The surface this antibody Fv covered on its target, a bacterial cyclophilin-like domain-containing protein, ran from an aromatic-rich patch of strands, across polar loops, to a helix bearing acidic side chains. The heavy chain lay over the strands, and the light chain over the helix and a neighbouring loop. All structures and outcomes here are computational predictions, and no effect on binding was measured experimentally.

Target sequence: MQIKIGQQIFEAKLADTEAAQQLTELLPLTLEMQDHLRNEKFAELPQNLTAYDQAVGSIQTGDILLWQGNTLVIFYERFDTPYRYTNIGKIHNVSGLKEALGKGSIKVSFEN

Starting Fv: VH: QVQLVQSGAEVKKPGASVKVSCKASGYTFDEYSMHWVRQAPGQGLEWMGRIPIYYGYAKYAPRLQDRVTMTRDTSTSTVYMELSSLRSEDTAVYYCARMDSDKPNDYWGQGTTVTVSS VL: DVVMTQSPLSLPVTLGQPASISCKSSQSLVRSDGVTFLHWFQQRPGQSPRRLIYKASNRASGVPDRFSGSGSGTDFTLKISRVEAEDVGVYYCMQDFQAPYTFGQGTRLEIK

Here is the predicted structure of the unmutated complex.
Amino acid sequence: MQIKIGQQIFEAKLADTEAAQQLTELLPLTLEMQDHLRNEKFAELPQNLTAYDQAVGSIQTGDILLWQGNTLVIFYERFDTPYRYTNIGKIHNVSGLKEALGKGSIKVSFEN
Amino acid sequence: QVQLVQSGAEVKKPGASVKVSCKASGYTFDEYSMHWVRQAPGQGLEWMGRIPIYYGYAKYAPRLQDRVTMTRDTSTSTVYMELSSLRSEDTAVYYCARMDSDKPNDYWGQGTTVTVSS
Amino acid sequence: DVVMTQSPLSLPVTLGQPASISCKSSQSLVRSDGVTFLHWFQQRPGQSPRRLIYKASNRASGVPDRFSGSGSGTDFTLKISRVEAEDVGVYYCMQDFQAPYTFGQGTRLEIK
């Protein structure tokens, strides 16, 4: 899955989850993503996906997770979390990701 | 045990605003969304919108989008619904509800009666 | 908007007899994986609503097994196998497949 942010393209490897496959069926998708706590960008999806929420423990930069079956989240910081998410995938080459996401809201495009 | 306790009944004039509170207890507040649903006298249920508590970015019914604001205060486990430019047709019972369908059970507040009259 | 249409709107039933309520949606509520975003609520006189059935056929916790839901696509049914006095109230179908989420008009169940 390709993630386009401004002029930059990031490659994401999808997780082996029903939610990840369902997300690919909604693509191409452009979301206006909001910032949360300078840790993550989030946006509501146009449809609910199958939630299989599990404890994550430690968030890594590039993690792509689903909150409550309806909110897609891209993490650009590392931290411990008590919260549960459904795994969507991960951006493994995170070089420039935080800078591309920037401060505040940003349009992010998701493509197969 | 999950409880949702709403603020008391309100009487308003046309053109005013109302802000209804919904205090949650008995669960991890951040892990759920809160919905608002209203019911005019003798009528059915109307979904007004939803706020995911952790992220706080609400989705509104388009009919109400220009007049409704939903917010939350995580420090008090409280959700608010504000409806502005009130009209007589806004007379209803207003419910907060934890009713996301990825969970088997729902929970509703007791309802708040808002009466809009001149 | 997805329009939800219930029938009948008024349902007098003899105590101990079965009851059946129909709900039709103006479009499919089925996601590509077969999950159906149709739910049934009960509102007893003077009370807040409560969910009986979620995702077309799953009983919520604490809901008696005399309640069952069925259907797929656009046509849905709530059945009560043996109506009891406490079943008096208004029943709503509801969809959360897409926003705005919408309810049916309600079916008033009465004894006799």
């Amino acid at each position: 899955m390709q993630i386009k942010i401004g002029q930059q393209i990031f490659e994401a490897k999808l997780a082996d989850t029903e939610a990840a496959q369902q997300l690919t069926e909604l693509l191409p998708l452009t979301l206006e993503m909001q910032d949360h706590l300078r840790n993550e960008k989030f946006a509501e999806l146009p449809q609910n996906l199958t939630a299989y929420d599990q404890a994550v423990g430690s968030i890594q930069t590039g993690d792509i997770l689903l909150w409550q079956g309806n909110t897609l989240v891209i993490f650009y910081e590392r931290f411990d979390t008590p919260y549960r998410y459904t795994n969507i995938g991960k951006i493994h080459n995170v070089s420039g990701l935080k800078e591309a996401l920037g401060k505040g809201s940003i349009k992010v495009s998701f493509e197969n | 045990q999950v409880q949702l306790v709403q603020s008391g009944a309100e009487v308003k004039k046309p053109g005013a605003s109302v802000k209804v509170s919904c205090k949650a207890s008995g669960y991890t507040f951040d892990e759920y969304s809160m919905h608002w649903v209203r019911q005019a006298p003798g009528q059915g249920l109307e979904w007004m919108g939803r706020i995911p508590i952790y992220y706080g970015y609400a989705k509104y019914a388009p009919r109400l989008q220009d007049r409704v604001t939903m917010t939350r205060d995580t420090s008090t486990s409280t959700v608010y619904m504000e409806l502005s430019s009130l009209r007589s047709e806004d007379t209803a019972v207003y419910y907060c509800a934890r009713m996301d369908s990825d969970k088997p059970n729902d929970y509703w507040g007791q309802g708040t009666t808002v009466t809009v009259s001149s | 908007d997805v329009v939800m249409t219930q029938s009948p709107l008024s349902l007098p039933v003899t105590l101990g007899q079965p009851a059946s309520i129909s709900c039709k949606s103006s479009q499919s509520l089925v996601r590509s994986d077969g999950v159906t975003f149709l739910h049934w609520f009960q509102q007893r006189p003077g009370q807040s609503p409560r969910r009986l059935i979620y995702k077309a056929s799953n009983r919520a916790s604490g809901v008696p097994d005399r309640f069952s839901g069925s259907g797929s696509g656009t046509d849905f049914t709530l059945k009560i196998s043996r109506v009891e006095a406490e079943d008096v109230g208004v029943y709503y179908c509801m969809q959360d497949f897409q926003a705005p989420y919408t309810f049916g008009q309600g079916t008033r169940l009465e004894i006799k």

Numbering is sequential along each chain. Each mutant was built on, and compared with, the best design so far, called the incumbent.

Heavy-chain Glu31Tyr/Ser33Ala, in CDR-H1, scored above the start and became the incumbent. Glu31 had offered only a backbone hydrogen bond to target Gln68, whereas the tyrosine lay against target Trp67 and Tyr83. Position 33 made no lasting contact either way. A ring plausibly suited these aromatic neighbours, though neither change was tested alone.

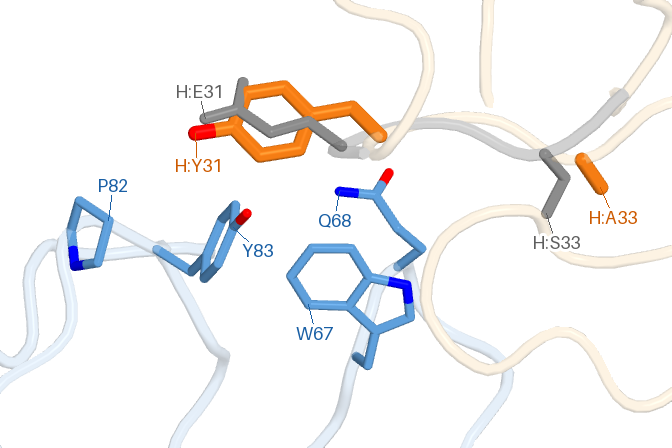
Heavy-chain Glu31Tyr/Ser33Ala, with old side chains in gray, new ones in orange, and target Trp67, Gln68, Pro82 and Tyr83 in blue. In every panel, a dashed line is a polar contact in that particular model; the text goes by what most predictions agree on, which may be fewer bonds.

Heavy-chain Tyr31Gln/Tyr55Val scored far below the incumbent. In CDR-H2, Tyr55 had nestled among target His36, Glu40, Phe42, Trp67, Thr71 and Val73, hydrogen-bonding to Glu40 and Tyr85. Valine reached only His36 and Phe42, probably leaving that pocket underfilled. Meanwhile, Gln31 exchanged aromatic packing for contacts with target Gln68 and Arg84.

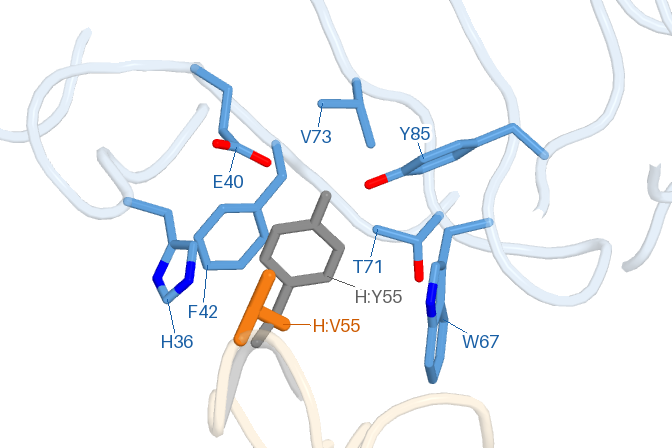
Heavy-chain Tyr55Val among target His36, Glu40, Phe42 and Trp67.

Heavy-chain Phe29Asp/Ala33Ser underperformed in silico. Neither CDR-H1 position touched the target steadily before or after, so direct contacts did not explain this. Phenylalanine at position 29 commonly supports the loop from within, and a charged replacement may have unsettled it.

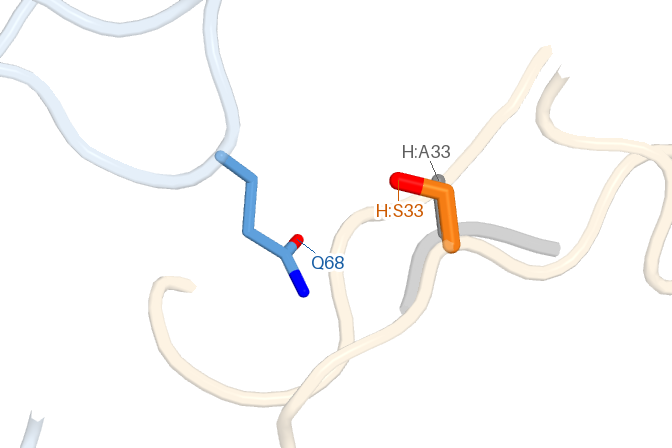
Heavy-chain Ala33Ser near target Gln68.

Heavy-chain Tyr31Thr/Tyr55His was far inferior by the score. The model could not place this mutant reliably, leaving its contacts unknown. Both tyrosines had leaned on the target's aromatic patch, and smaller polar residues presumably covered it less well.

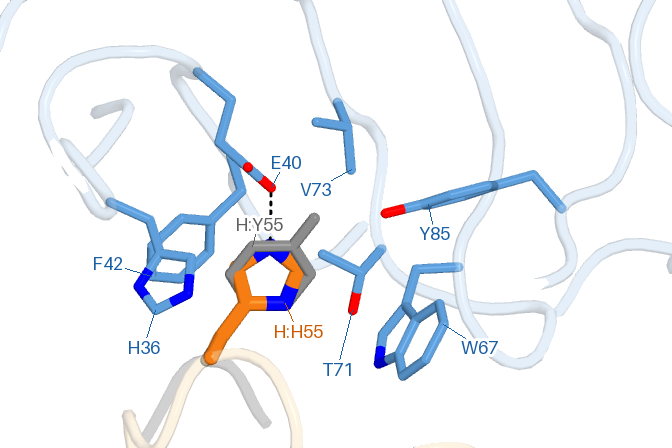
Heavy-chain Tyr55His with target His36, Glu40, Phe42 and Tyr85.

Heavy-chain Asp102Asn with light-chain Val35Asn scored far above the incumbent, and both changes were kept. In CDR-H3, Asp102 had only grazed target Gln68, while asparagine settled against Ala51. In CDR-L1, Asn35 hydrogen-bonded to target Thr50, where valine had found no steady partner. Light-chain Arg31 also gained a salt bridge to target Glu25. Neutral amides, able to donate and accept hydrogen bonds, seemed to suit this target loop.

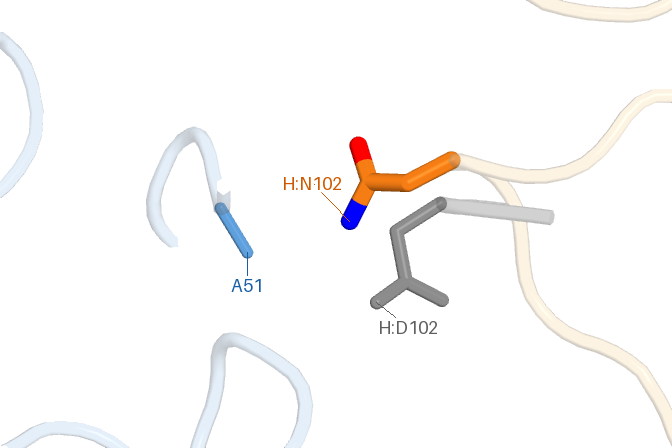
Heavy-chain Asp102Asn beside target Ala51, with the old binder superposed on the new pose.

Heavy-chain Arg50Trp with light-chain Ser32Gly scored below the new incumbent. In CDR-H2, tryptophan replaced a salt bridge to target Glu44 with packing against Glu44 and Asn70. In CDR-L1, glycine gave up serine's hydrogen bond to target Glu25. Either polar loss could have outweighed the added packing.

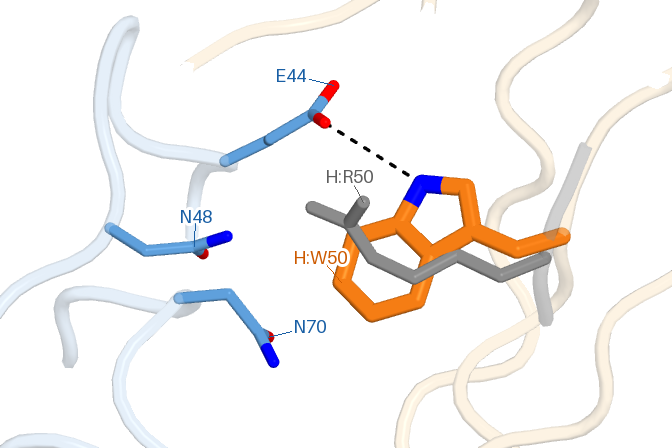
Heavy-chain Arg50Trp with target Glu44, Asn48 and Asn70.

Light-chain Asn35Val/Phe37Leu underperformed heavily in silico. Valine forfeited the hydrogen bond to target Thr50. Phe37 had rested on target Asn48 and Leu49, but leucine scarcely reached Asn48. Light-chain Phe97 also lost its backbone bond to Asn48, suggesting a poorer fit along that whole target loop.

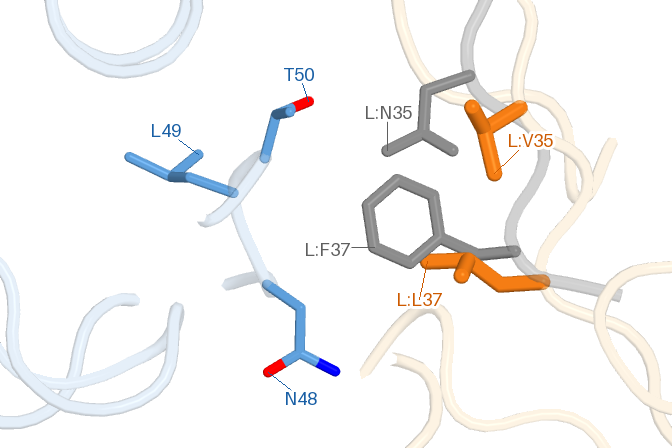
Light-chain Asn35Val/Phe37Leu beside target Asn48, Leu49 and Thr50.

Heavy-chain Pro52Ile/Asn102Tyr also scored far below the incumbent. The CDR-H2 proline had sat against target Trp67, which isoleucine merely brushed. Tyr102 covered target Thr50 as well as Ala51, but hydrogen bonds vanished between light-chain Asn35 and target Thr50, and between heavy-chain Tyr55 and target Tyr85. The extra bulk may have displaced well-seated neighbours.

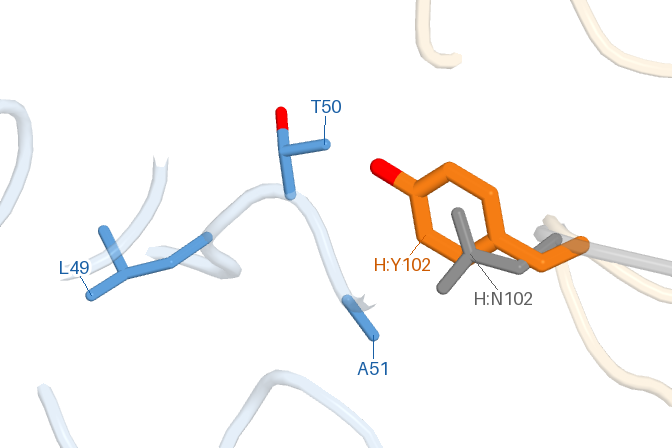
Heavy-chain Asn102Tyr with target Leu49, Thr50 and Ala51.

By the score, heavy-chain Tyr55Phe with light-chain Asn35Val was greatly inferior. Phenylalanine retained most of the pocket contacts but, lacking a hydroxyl, lost the hydrogen bonds to target Glu40 and Tyr85. Valine again lost the bond to target Thr50. These polar links probably mattered, although the cost could not be divided between the changes.

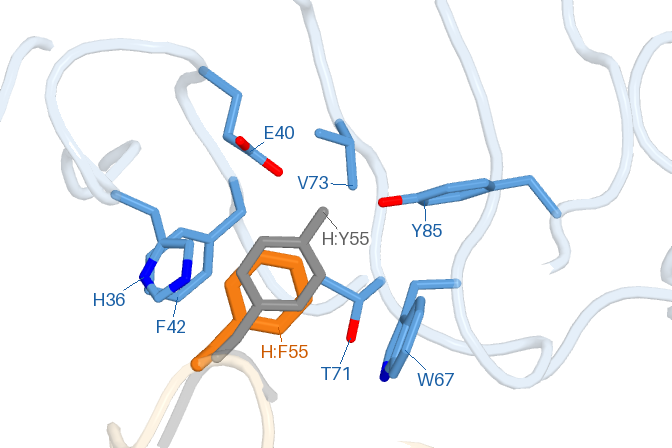
Heavy-chain Tyr55Phe among target Glu40, Phe42, Trp67 and Tyr85.

Heavy-chain Tyr57Leu with light-chain Arg31Tyr strongly outperformed the incumbent in silico and replaced it. In CDR-H2, Leu57 kept contact with target Phe42 but released Gln34. Light-chain Arg31 had touched target Gln22, paired with Glu25 and hydrogen-bonded to Gln47. The tyrosine instead fitted against Gln22, Glu25, Asn48 and Leu49, bonding to the Asn48 backbone. A rigid ring spanning helix and loop may have been worth more than an exposed salt bridge, though the leucine could also have contributed.

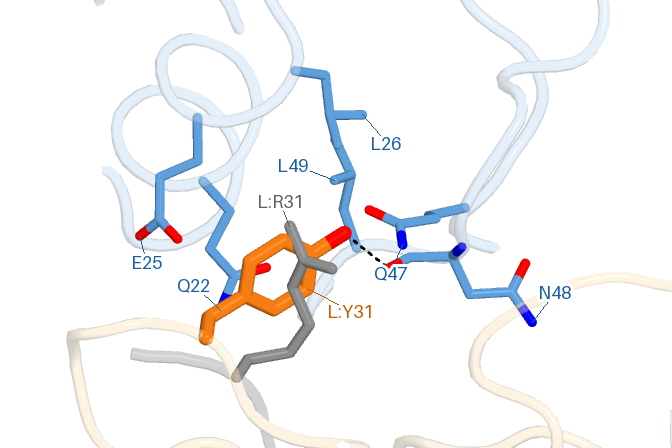
Light-chain Arg31Tyr with target Gln22, Glu25, Asn48 and Leu49.

Heavy-chain Asn102Asp with light-chain Tyr31Arg, restoring two starting residues, scored far below this incumbent. Asn102 had touched target Thr50 and Ala51 and bonded to the Ala51 backbone. Aspartate held no steady contact, perhaps because its carboxylate could not donate a hydrogen bond. Arginine still reached the target loop from Asn48 to Thr50 but lost tyrosine's helix contacts.

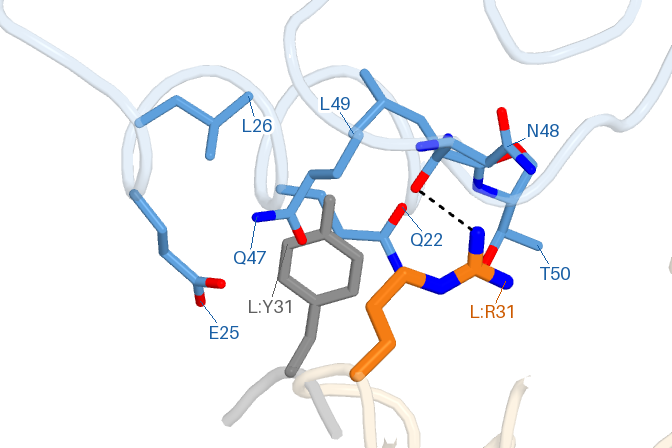
Light-chain Tyr31Arg with target Gln22, Glu25, Asn48 and Thr50.

Heavy-chain Tyr32Ala with light-chain Ser32Asn was inferior by the score. Asparagine kept the backbone bond to target Glu25 but replaced serine's side-chain hydrogen bond with simple packing. The CDR-H1 tyrosine had only skimmed the target, so any cost of removing it was probably indirect. Heavy-chain Asp100 also lost its bond to target Gln68.

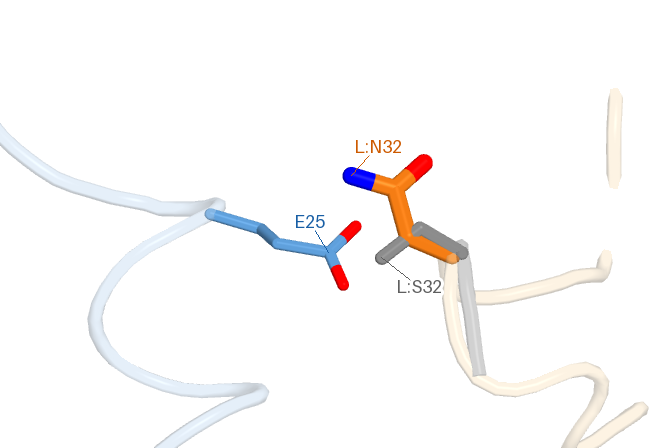
Light-chain Ser32Asn beside target Glu25.

Light-chain Phe97Thr/Gln98Asn, in CDR-L3, underperformed severely in silico and yielded no trustworthy placement. Phe97 had lain against target Gln47 and paired backbone to backbone with Asn48, while Gln98 only brushed target Pro46 and Gln47. That made the missing ring the likelier, though unproven, cause.

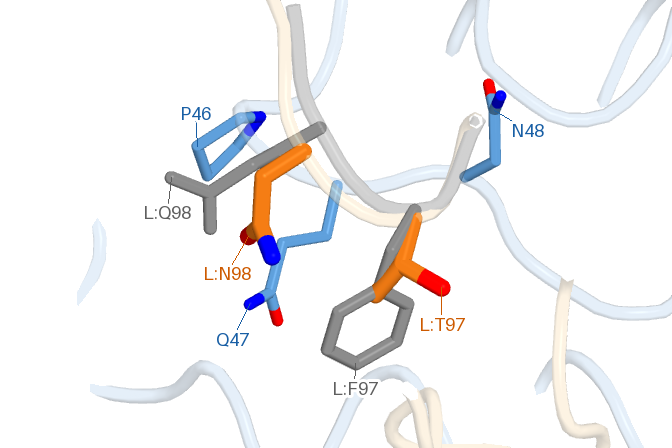
Light-chain Phe97Thr/Gln98Asn, superposed on the earlier pose, with target Pro46, Gln47 and Asn48.

Heavy-chain Lys59Arg with light-chain Ser32Arg scored about level with the incumbent and was not kept. In CDR-H2, Arg59 preserved lysine's contact with target Glu44 and added a salt bridge. Arg32 rested against target Glu25 and kept the backbone bond, but lost serine's side-chain bond. Gain and loss may have cancelled, or both may have been small.

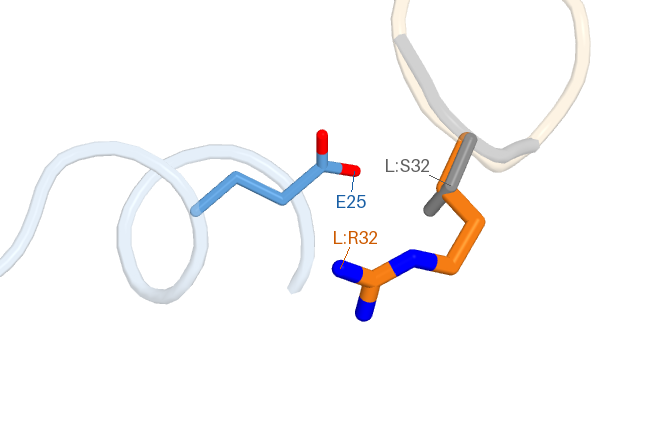
Light-chain Ser32Arg beside target Glu25.

Heavy-chain Ala33Gly with light-chain Tyr31Arg scored far below the incumbent. Position 33 hardly met the target in either form, though glycine may have loosened CDR-H1. Arginine contacted target Gln22, Gln47 and the Asn48 backbone but lacked tyrosine's packing against Glu25 and Leu49, again suggesting that the ring fitted better.

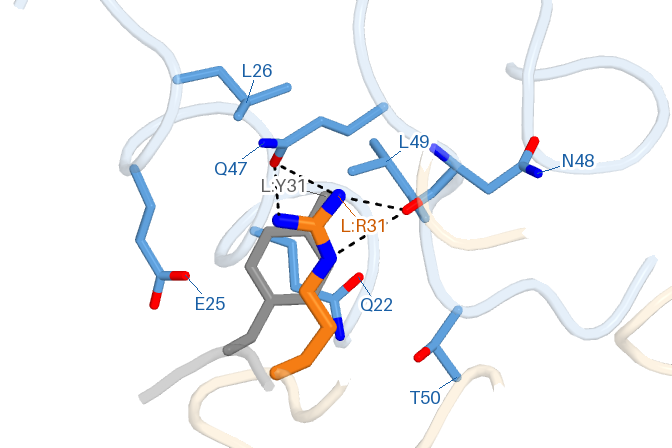
Light-chain Tyr31Arg with target Gln22, Glu25, Gln47 and Leu49.

Heavy-chain Arg50Leu with light-chain Phe97Thr was far inferior by the score, and its position on the target was uncertain. Leucine's side chain could not reproduce the hydrogen bond Arg50 now made to target Asn70, and threonine offered no ring to target Gln47. Both mutants carrying Phe97Thr lacked a reliable placement, which cast suspicion on that change without isolating it.

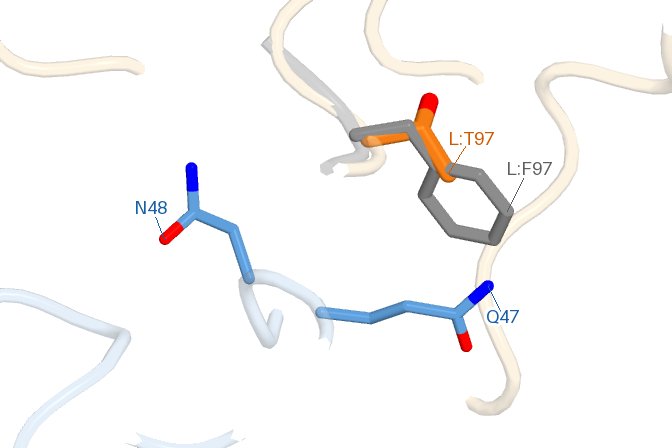
Light-chain Phe97Thr, superposed on the earlier pose, with target Gln47 and Asn48.

The best design overall carried heavy-chain Glu31Tyr/Ser33Ala/Tyr57Leu/Asp102Asn and light-chain Arg31Tyr/Val35Asn, and it scored far above the start.

Final Fv: VH: QVQLVQSGAEVKKPGASVKVSCKASGYTFDYYAMHWVRQAPGQGLEWMGRIPIYYGLAKYAPRLQDRVTMTRDTSTSTVYMELSSLRSEDTAVYYCARMDSNKPNDYWGQGTTVTVSS VL: DVVMTQSPLSLPVTLGQPASISCKSSQSLVYSDGNTFLHWFQQRPGQSPRRLIYKASNRASGVPDRFSGSGSGTDFTLKISRVEAEDVGVYYCMQDFQAPYTFGQGTRLEIK

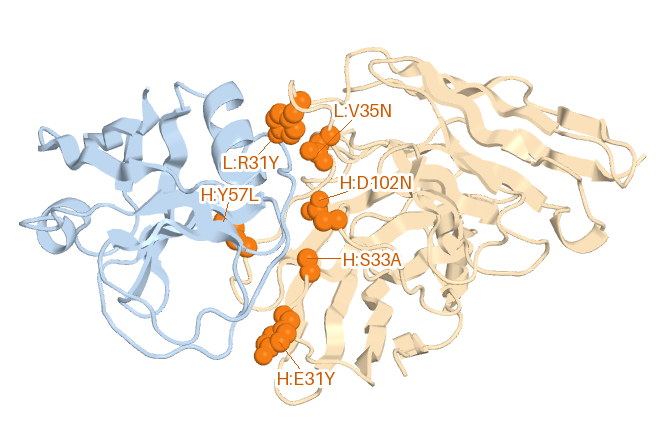
The final complex, with the target pale blue, the binder pale orange, and side chains differing from the start as orange spheres.

The predictions favored aromatic anchors at both ends of the site, with neutral hydrogen-bonding groups between them, although paired changes left each individual preference an inference. On the heavy chain, that meant Tyr55 filling the strand pocket with its hydroxyl toward target Glu40 and Tyr85, supported by Tyr31, Pro52 and the unvaried Tyr54 around target Trp67 and Tyr83. On the light chain, it meant Tyr31 between helix and loop, and Phe37 and Phe97 along target Gln47 to Leu49.

Around target Thr50 and Ala51, the models preferred asparagine at heavy-chain 102 and light-chain 35. They also favored keeping heavy-chain Arg50 near target Glu44 and Asn70, and light-chain Ser32 at target Glu25, though arginine was tolerated there in one pairing. They disfavored shrinking the aromatic anchors, putting an acid or a bulky ring at heavy-chain 102, and replacing hydrogen-bonding side chains with hydrophobic ones that left the target's polar groups without partners.